Substitutions in a minibinder against a CopG domain protein

The target is a ribbon-helix-helix CopG domain-containing protein from Gammaproteobacteria.

Target sequence: MATLPSSRGYSRDLERLQAAAARVQVTRNEAVRQVLAMYAAKPYPLSKRRLGGERDVRLAYLPLQRSVLEAVEQGAVNAGISTAEAVRQIIRDYVQGHLIRNQVRGSRHG

Starting binder sequence: HEYPLTPQERADFKEINRKLAELLKKMPEDEAREAFDHIQETMERVRKSSDPAERANLISQMFLFIALQS

All structures and binding outcomes here are computed predictions, with no experimental measurements behind them.

Q: Binder Glu34, in helix 2, forms a salt bridge with target Arg101, while binder Leu64, in helix 3, touches target Ala20, Ala21, Ala31, Gln34 and Tyr94. Should I expect Glu34→Gln + Leu64→Val to boost binding?

A: No, expect little change. The binder shifts, and its smaller valine reaches only target Ala20 and Ala21. The glutamine hydrogen-bonds to target Lys42 and Gln103, which may compensate. Neither substitution is kept.

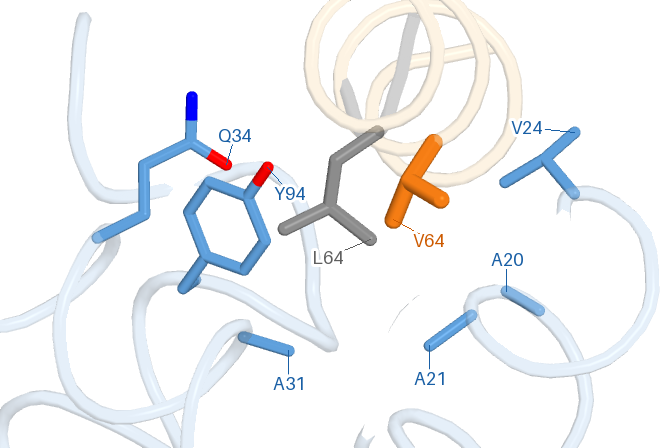
Leu64→Val, with the old side chain gray, the new one orange, and target residues including Ala20, Ala21 and Tyr94 blue. These views use one predicted model apiece and draw its polar contacts as dashes; the discussion ignores those that don't recur across predictions.

Q: Binder Glu31, in helix 2, grazes target Arg101, and binder Gln69, in helix 3, grazes target Gly97. Glu31→Asp + Gln69→Leu: keep or toss?

A: Either, since predicted binding is about the same, and the starting design stays. The aspartate forms a salt bridge with target Arg101, to no evident benefit, and the leucine finds no lasting contact.

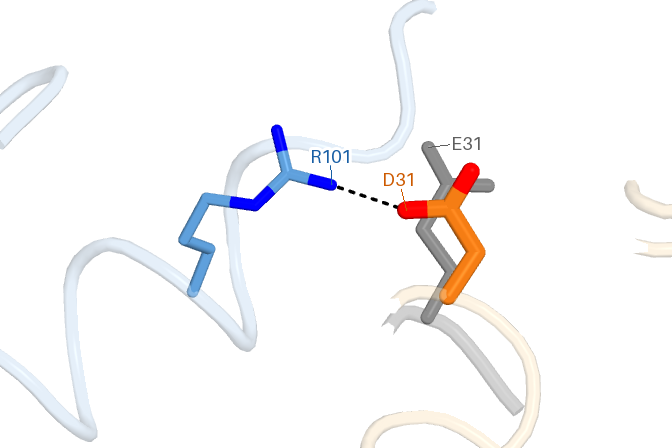
Glu31→Asp beside target Arg101.

Q: Binder His38, in helix 2, rests against target Ile100, and binder Phe65, in helix 3, has a backbone hydrogen bond with target Tyr94. What does His38→Ile + Phe65→Val do to binding?

A: It leaves predicted binding roughly unchanged and is dropped. The variant cannot be placed reliably on the target, so contacts offer no explanation.

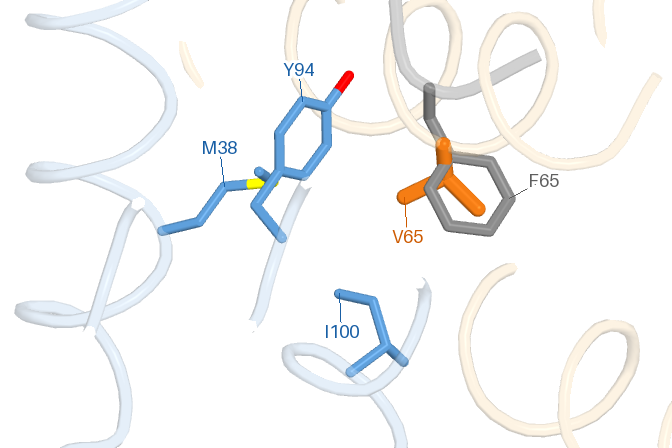
Phe65→Val near target Met38, Tyr94 and Ile100.

Q: Binder Ser60, in helix 3, hydrogen-bonds to target Gln34. Could Ser60→Arg weaken the interaction?

A: Unlikely; it is predicted to stay similar. The arginine's partners are uncertain, and serine remains.

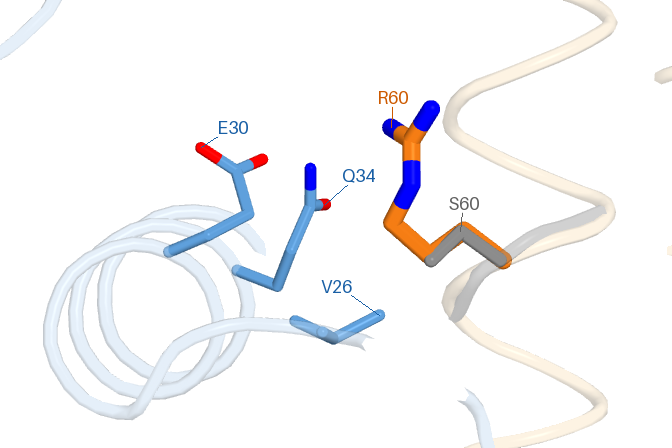
Ser60→Arg near target Val26, Glu30 and Gln34.

Q: Binder Glu34 pairs with target Arg101. Binder Ala67, in helix 3, touches target Ala20 and has a backbone hydrogen bond with target Arg23. Is Glu34→Trp + Ala67→Trp bad news for binding?

A: No, the prediction is neutral. No dependable arrangement of the complex emerges, so this does not show that the large rings fit. Both are set aside.

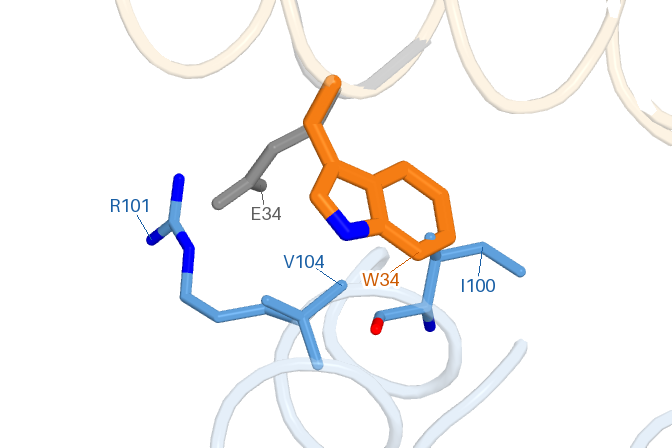
Glu34→Trp, overlaid on the earlier design's pose, near target Ile100, Arg101 and Val104.

Q: Binder Leu24, in helix 1, and Asp51, in a loop, have no regular target partners. Is Leu24→Ile + Asp51→Asn likely to gain or lose affinity?

A: Likely neither; predicted affinity holds, as seems reasonable for mild changes outside the interface. The variant's placement is uncertain, and the starting design stays.

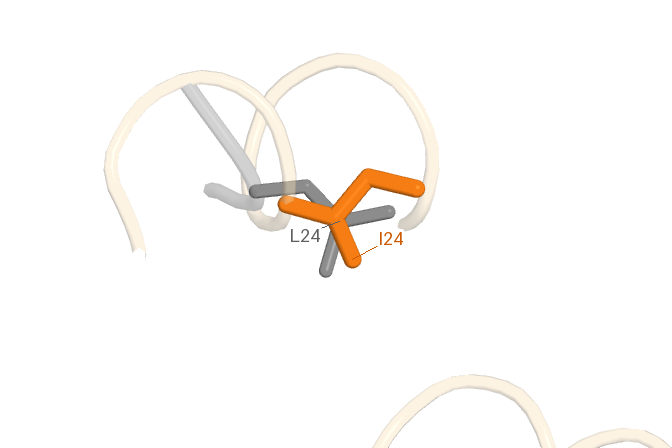
Leu24→Ile, with no target residue near enough to draw.

Q: Binder His38 touches target Ile100, and binder Phe65 has its backbone hydrogen bond with target Tyr94. Should I expect His38→Phe + Phe65→Leu to boost binding?

A: Yes, a large boost is predicted, making this the best design so far. The binder shifts, both new side chains meet target Met38, and the leucine also touches target Ile100. Binder Glu34 switches its salt bridge to target Lys42. Better coverage of a hydrophobic patch is a plausible reason, though neither substitution can be credited alone. The earlier isoleucine and valine pair is hydrophobic too, so shape probably matters.

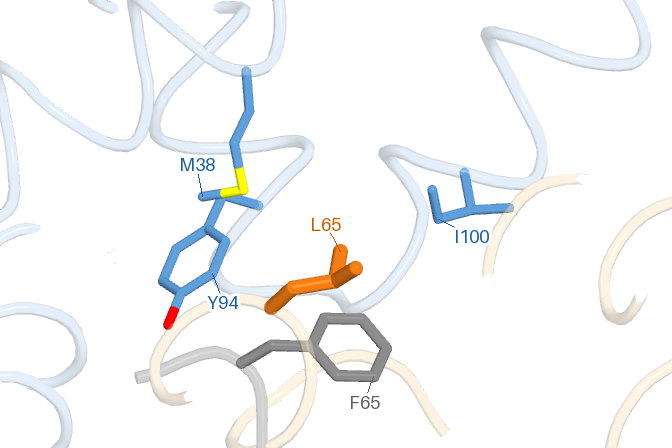
Phe65→Leu near target Met38, Tyr94 and Ile100.

Q: Binder Glu34 now contacts target Lys42, Ile100 and Val104, while binder Leu68, in helix 3, lies against target Ala20, Tyr94 and Val95. Glu34→Asp + Leu68→Ile: keep or toss?

A: Keep; predicted binding improves, and both carry forward. The isoleucine retains the leucine's partners and adds contact and a backbone hydrogen bond with target Arg16. The shorter aspartate only skims the target, but the binder shifts and its Asp30 pairs with target Arg101. Either substitution, or the repositioning they bring, may account for the gain.

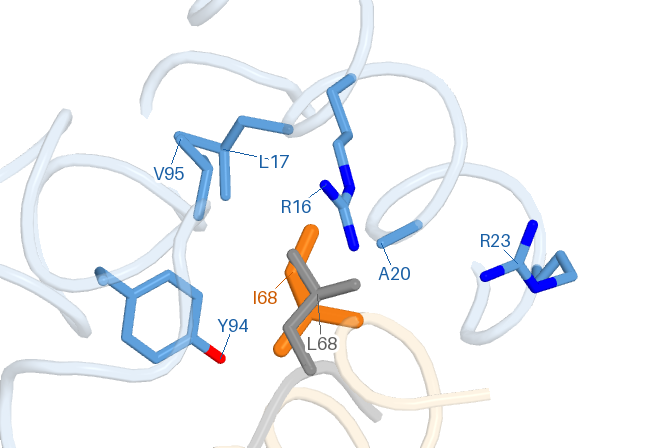
Leu68→Ile with target residues including Arg16, Ala20, Tyr94 and Val95.

Q: Binder Asp37, in helix 2, makes no lasting target contact. What does Asp37→Leu do to binding?

A: It leaves predicted binding about the same and is not kept. The leucine also finds no partner, which probably explains why.

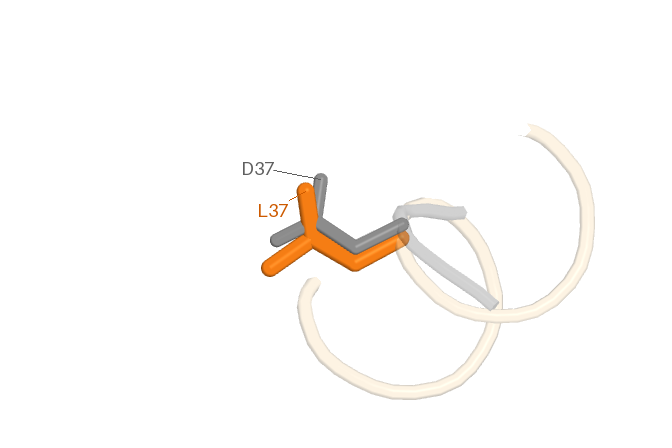
Asp37→Leu, with no target residue close enough to show.

Q: Binder Leu64 nestles against target Ala20, Ala31 and Tyr94, with a backbone hydrogen bond to the last. Could Leu64→Trp weaken the interaction?

A: Yes, a large weakening is predicted, so leucine stays. The variant has no well-defined position on the target, perhaps because tryptophan is too bulky for this pocket.

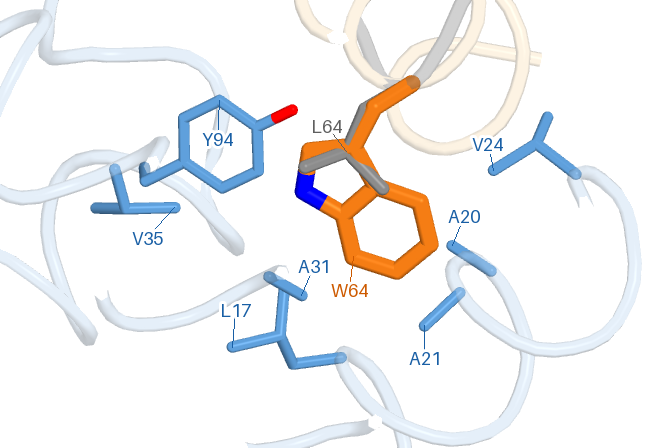
Leu64→Trp, overlaid on the earlier design's pose, with target residues including Ala20, Ala31 and Tyr94.

Q: Binder Ser60 hydrogen-bonds to target Gln34, and binder Ala67 contacts target Ala20 and Arg23. Is Ser60→Pro + Ala67→Leu bad news for binding?

A: Yes, predicted binding suffers greatly, and the pair is dropped. The modelled complex is unreliable. Proline may disrupt helix 3, since it cannot donate a backbone hydrogen bond, but its effect cannot be separated from the leucine's.

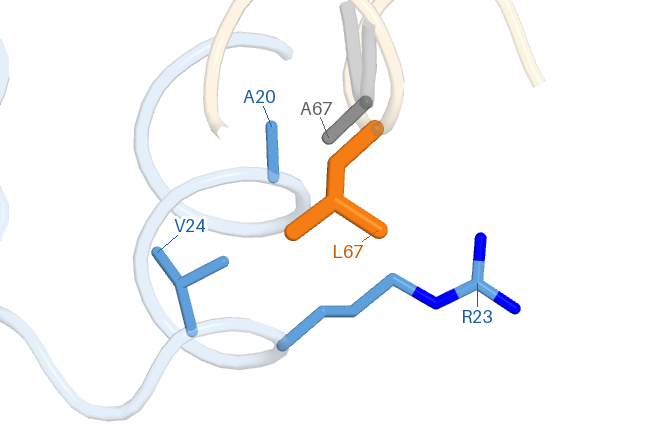
Ala67→Leu near target Ala20, Arg23 and Val24.

Q: In helix 2, binder Asp30 pairs with target Arg101, and binder Asp34 brushes target Ile100, Arg101 and Val104. Is Asp30→Trp + Asp34→Tyr likely to gain or lose affinity?

A: It is predicted to lose a great deal, so both aspartates stay. The new contacts are uncertain. Trading two small acids for bulky rings may suit this positively charged stretch of the target poorly.

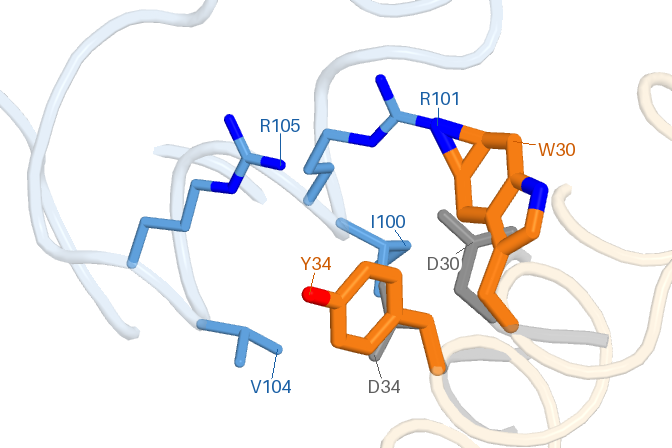
Asp30→Trp + Asp34→Tyr near target Ile100, Arg101, Val104 and Arg105.

Q: Binder Ser60 still hydrogen-bonds to target Gln34. Should I expect Ser60→Leu to boost binding?

A: Yes, a large boost is predicted, and this becomes the best design so far. The leucine lies against target Val26, Glu30 and Gln34. Binder Asn57 and Gln61 take over hydrogen bonding to target Gln34, while binder Asp30 loses its salt bridge. Leucine probably buries more surface without arginine's charge or proline's strain on the helix.

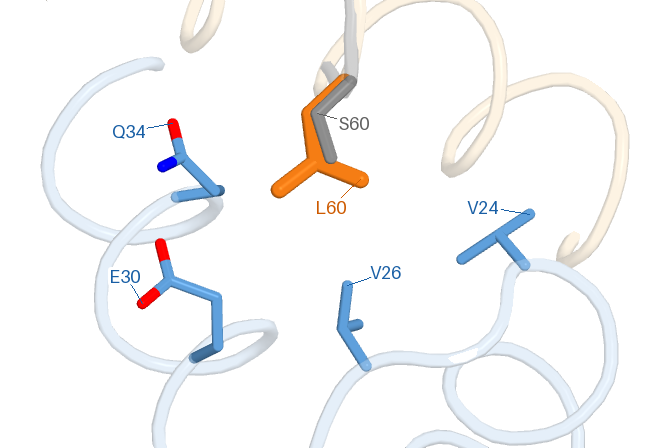
Ser60→Leu near target Val24, Val26, Glu30 and Gln34.

Q: Binder Asp30 now lacks a regular partner, and binder Phe38 touches target Met38 and Ile100. Asp30→Tyr + Phe38→Ser: keep or toss?

A: Either; predicted binding hardly moves, and the best design so far stands. The tyrosine makes no lasting contact, and the serine still reaches target Ile100. A ring at binder position 38 seems dispensable in this setting.

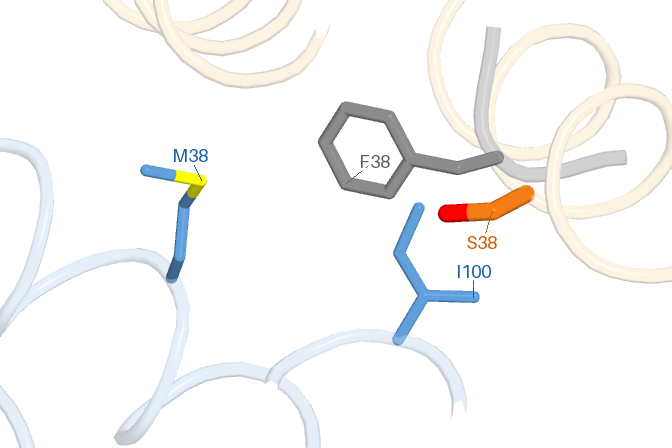
Phe38→Ser near target Met38 and Ile100.

Q: Binder Arg45, in helix 2, only just reaches target Ala41, while binder Leu64 sits among target Ala20, Ala31 and Tyr94. What does Arg45→Glu + Leu64→Lys do to binding?

A: It sharply impairs predicted binding and is discarded. No trustworthy placement emerges. Burying lysine's charge in a hydrophobic pocket is a likely cost, though the charge reversal at binder position 45 may contribute.

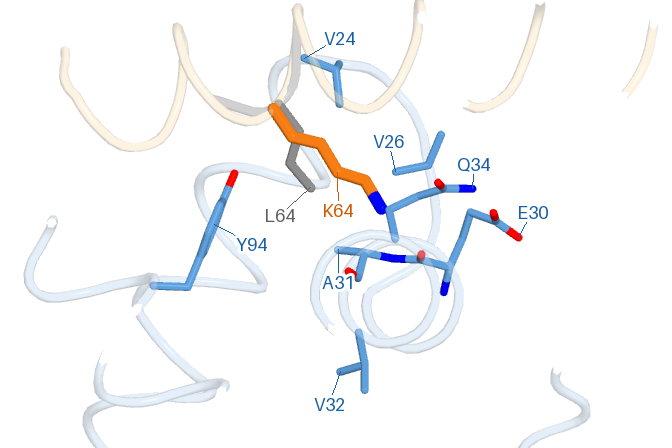
Leu64→Lys, overlaid on the earlier design's pose, with target residues including Val24, Ala31 and Tyr94.

Q: Binder Glu41, in helix 2, forms a salt bridge with target Lys42, and binder Leu64 touches target Ala20, Ala31 and Tyr94. Could Glu41→Asn + Leu64→Phe weaken the interaction?

A: Yes, it is predicted to be much weaker, and neither substitution is kept. The phenylalanine additionally reaches target Leu17, Ala21 and Val35, but the salt bridge disappears, binder Asn57 leaves target Gln34, and binder Leu60 leaves target Glu30. Crowding by the ring, the lost charge pair, or both may outweigh the added contacts.

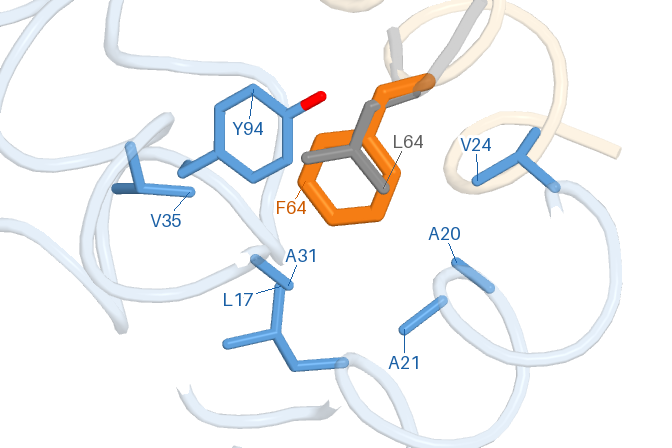
Leu64→Phe with target residues including Leu17, Ala21, Val35 and Tyr94.

The best design overall carries Glu34→Asp + His38→Phe + Ser60→Leu + Phe65→Leu + Leu68→Ile and is predicted to bind far better than the starting design.

Final binder sequence: HEYPLTPQERADFKEINRKLAELLKKMPEDEARDAFDFIQETMERVRKSSDPAERANLILQMFLLIAIQS

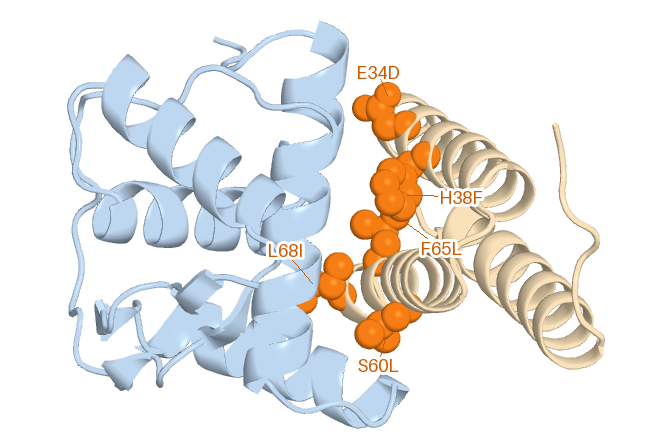
The final complex, with the target pale blue, the binder pale orange, and side chains that differ from the start as orange spheres.

The predictions favor a binder whose helix 3 presents mostly medium-sized aliphatic side chains. Binder Leu60, against target Val26, Glu30 and Gln34, is the one gain traced to a single substitution. Binder Leu64 fits among target Ala20, Ala31 and Tyr94, binder Leu65 meets target Ile100, and binder Ile68 spans target Arg16, Ala20, Tyr94 and Val95. Binder Phe63 and Ala67 complete this face, against target Val24 and Ala20 respectively.

Around that core, the favored design has polar Asn57 and Gln61 hydrogen-bonding to target Gln34. Its helix 2 supplies acidic Asp34 and Glu41 for target Arg105 and Lys42, along with an apparently replaceable Phe38. The predictions disfavor tryptophan at binder position 64. With less certainty, because the substitutions come in pairs, they also argue against phenylalanine or lysine there, proline at 60, removing the acid at 41, and bulky rings at both 30 and 34.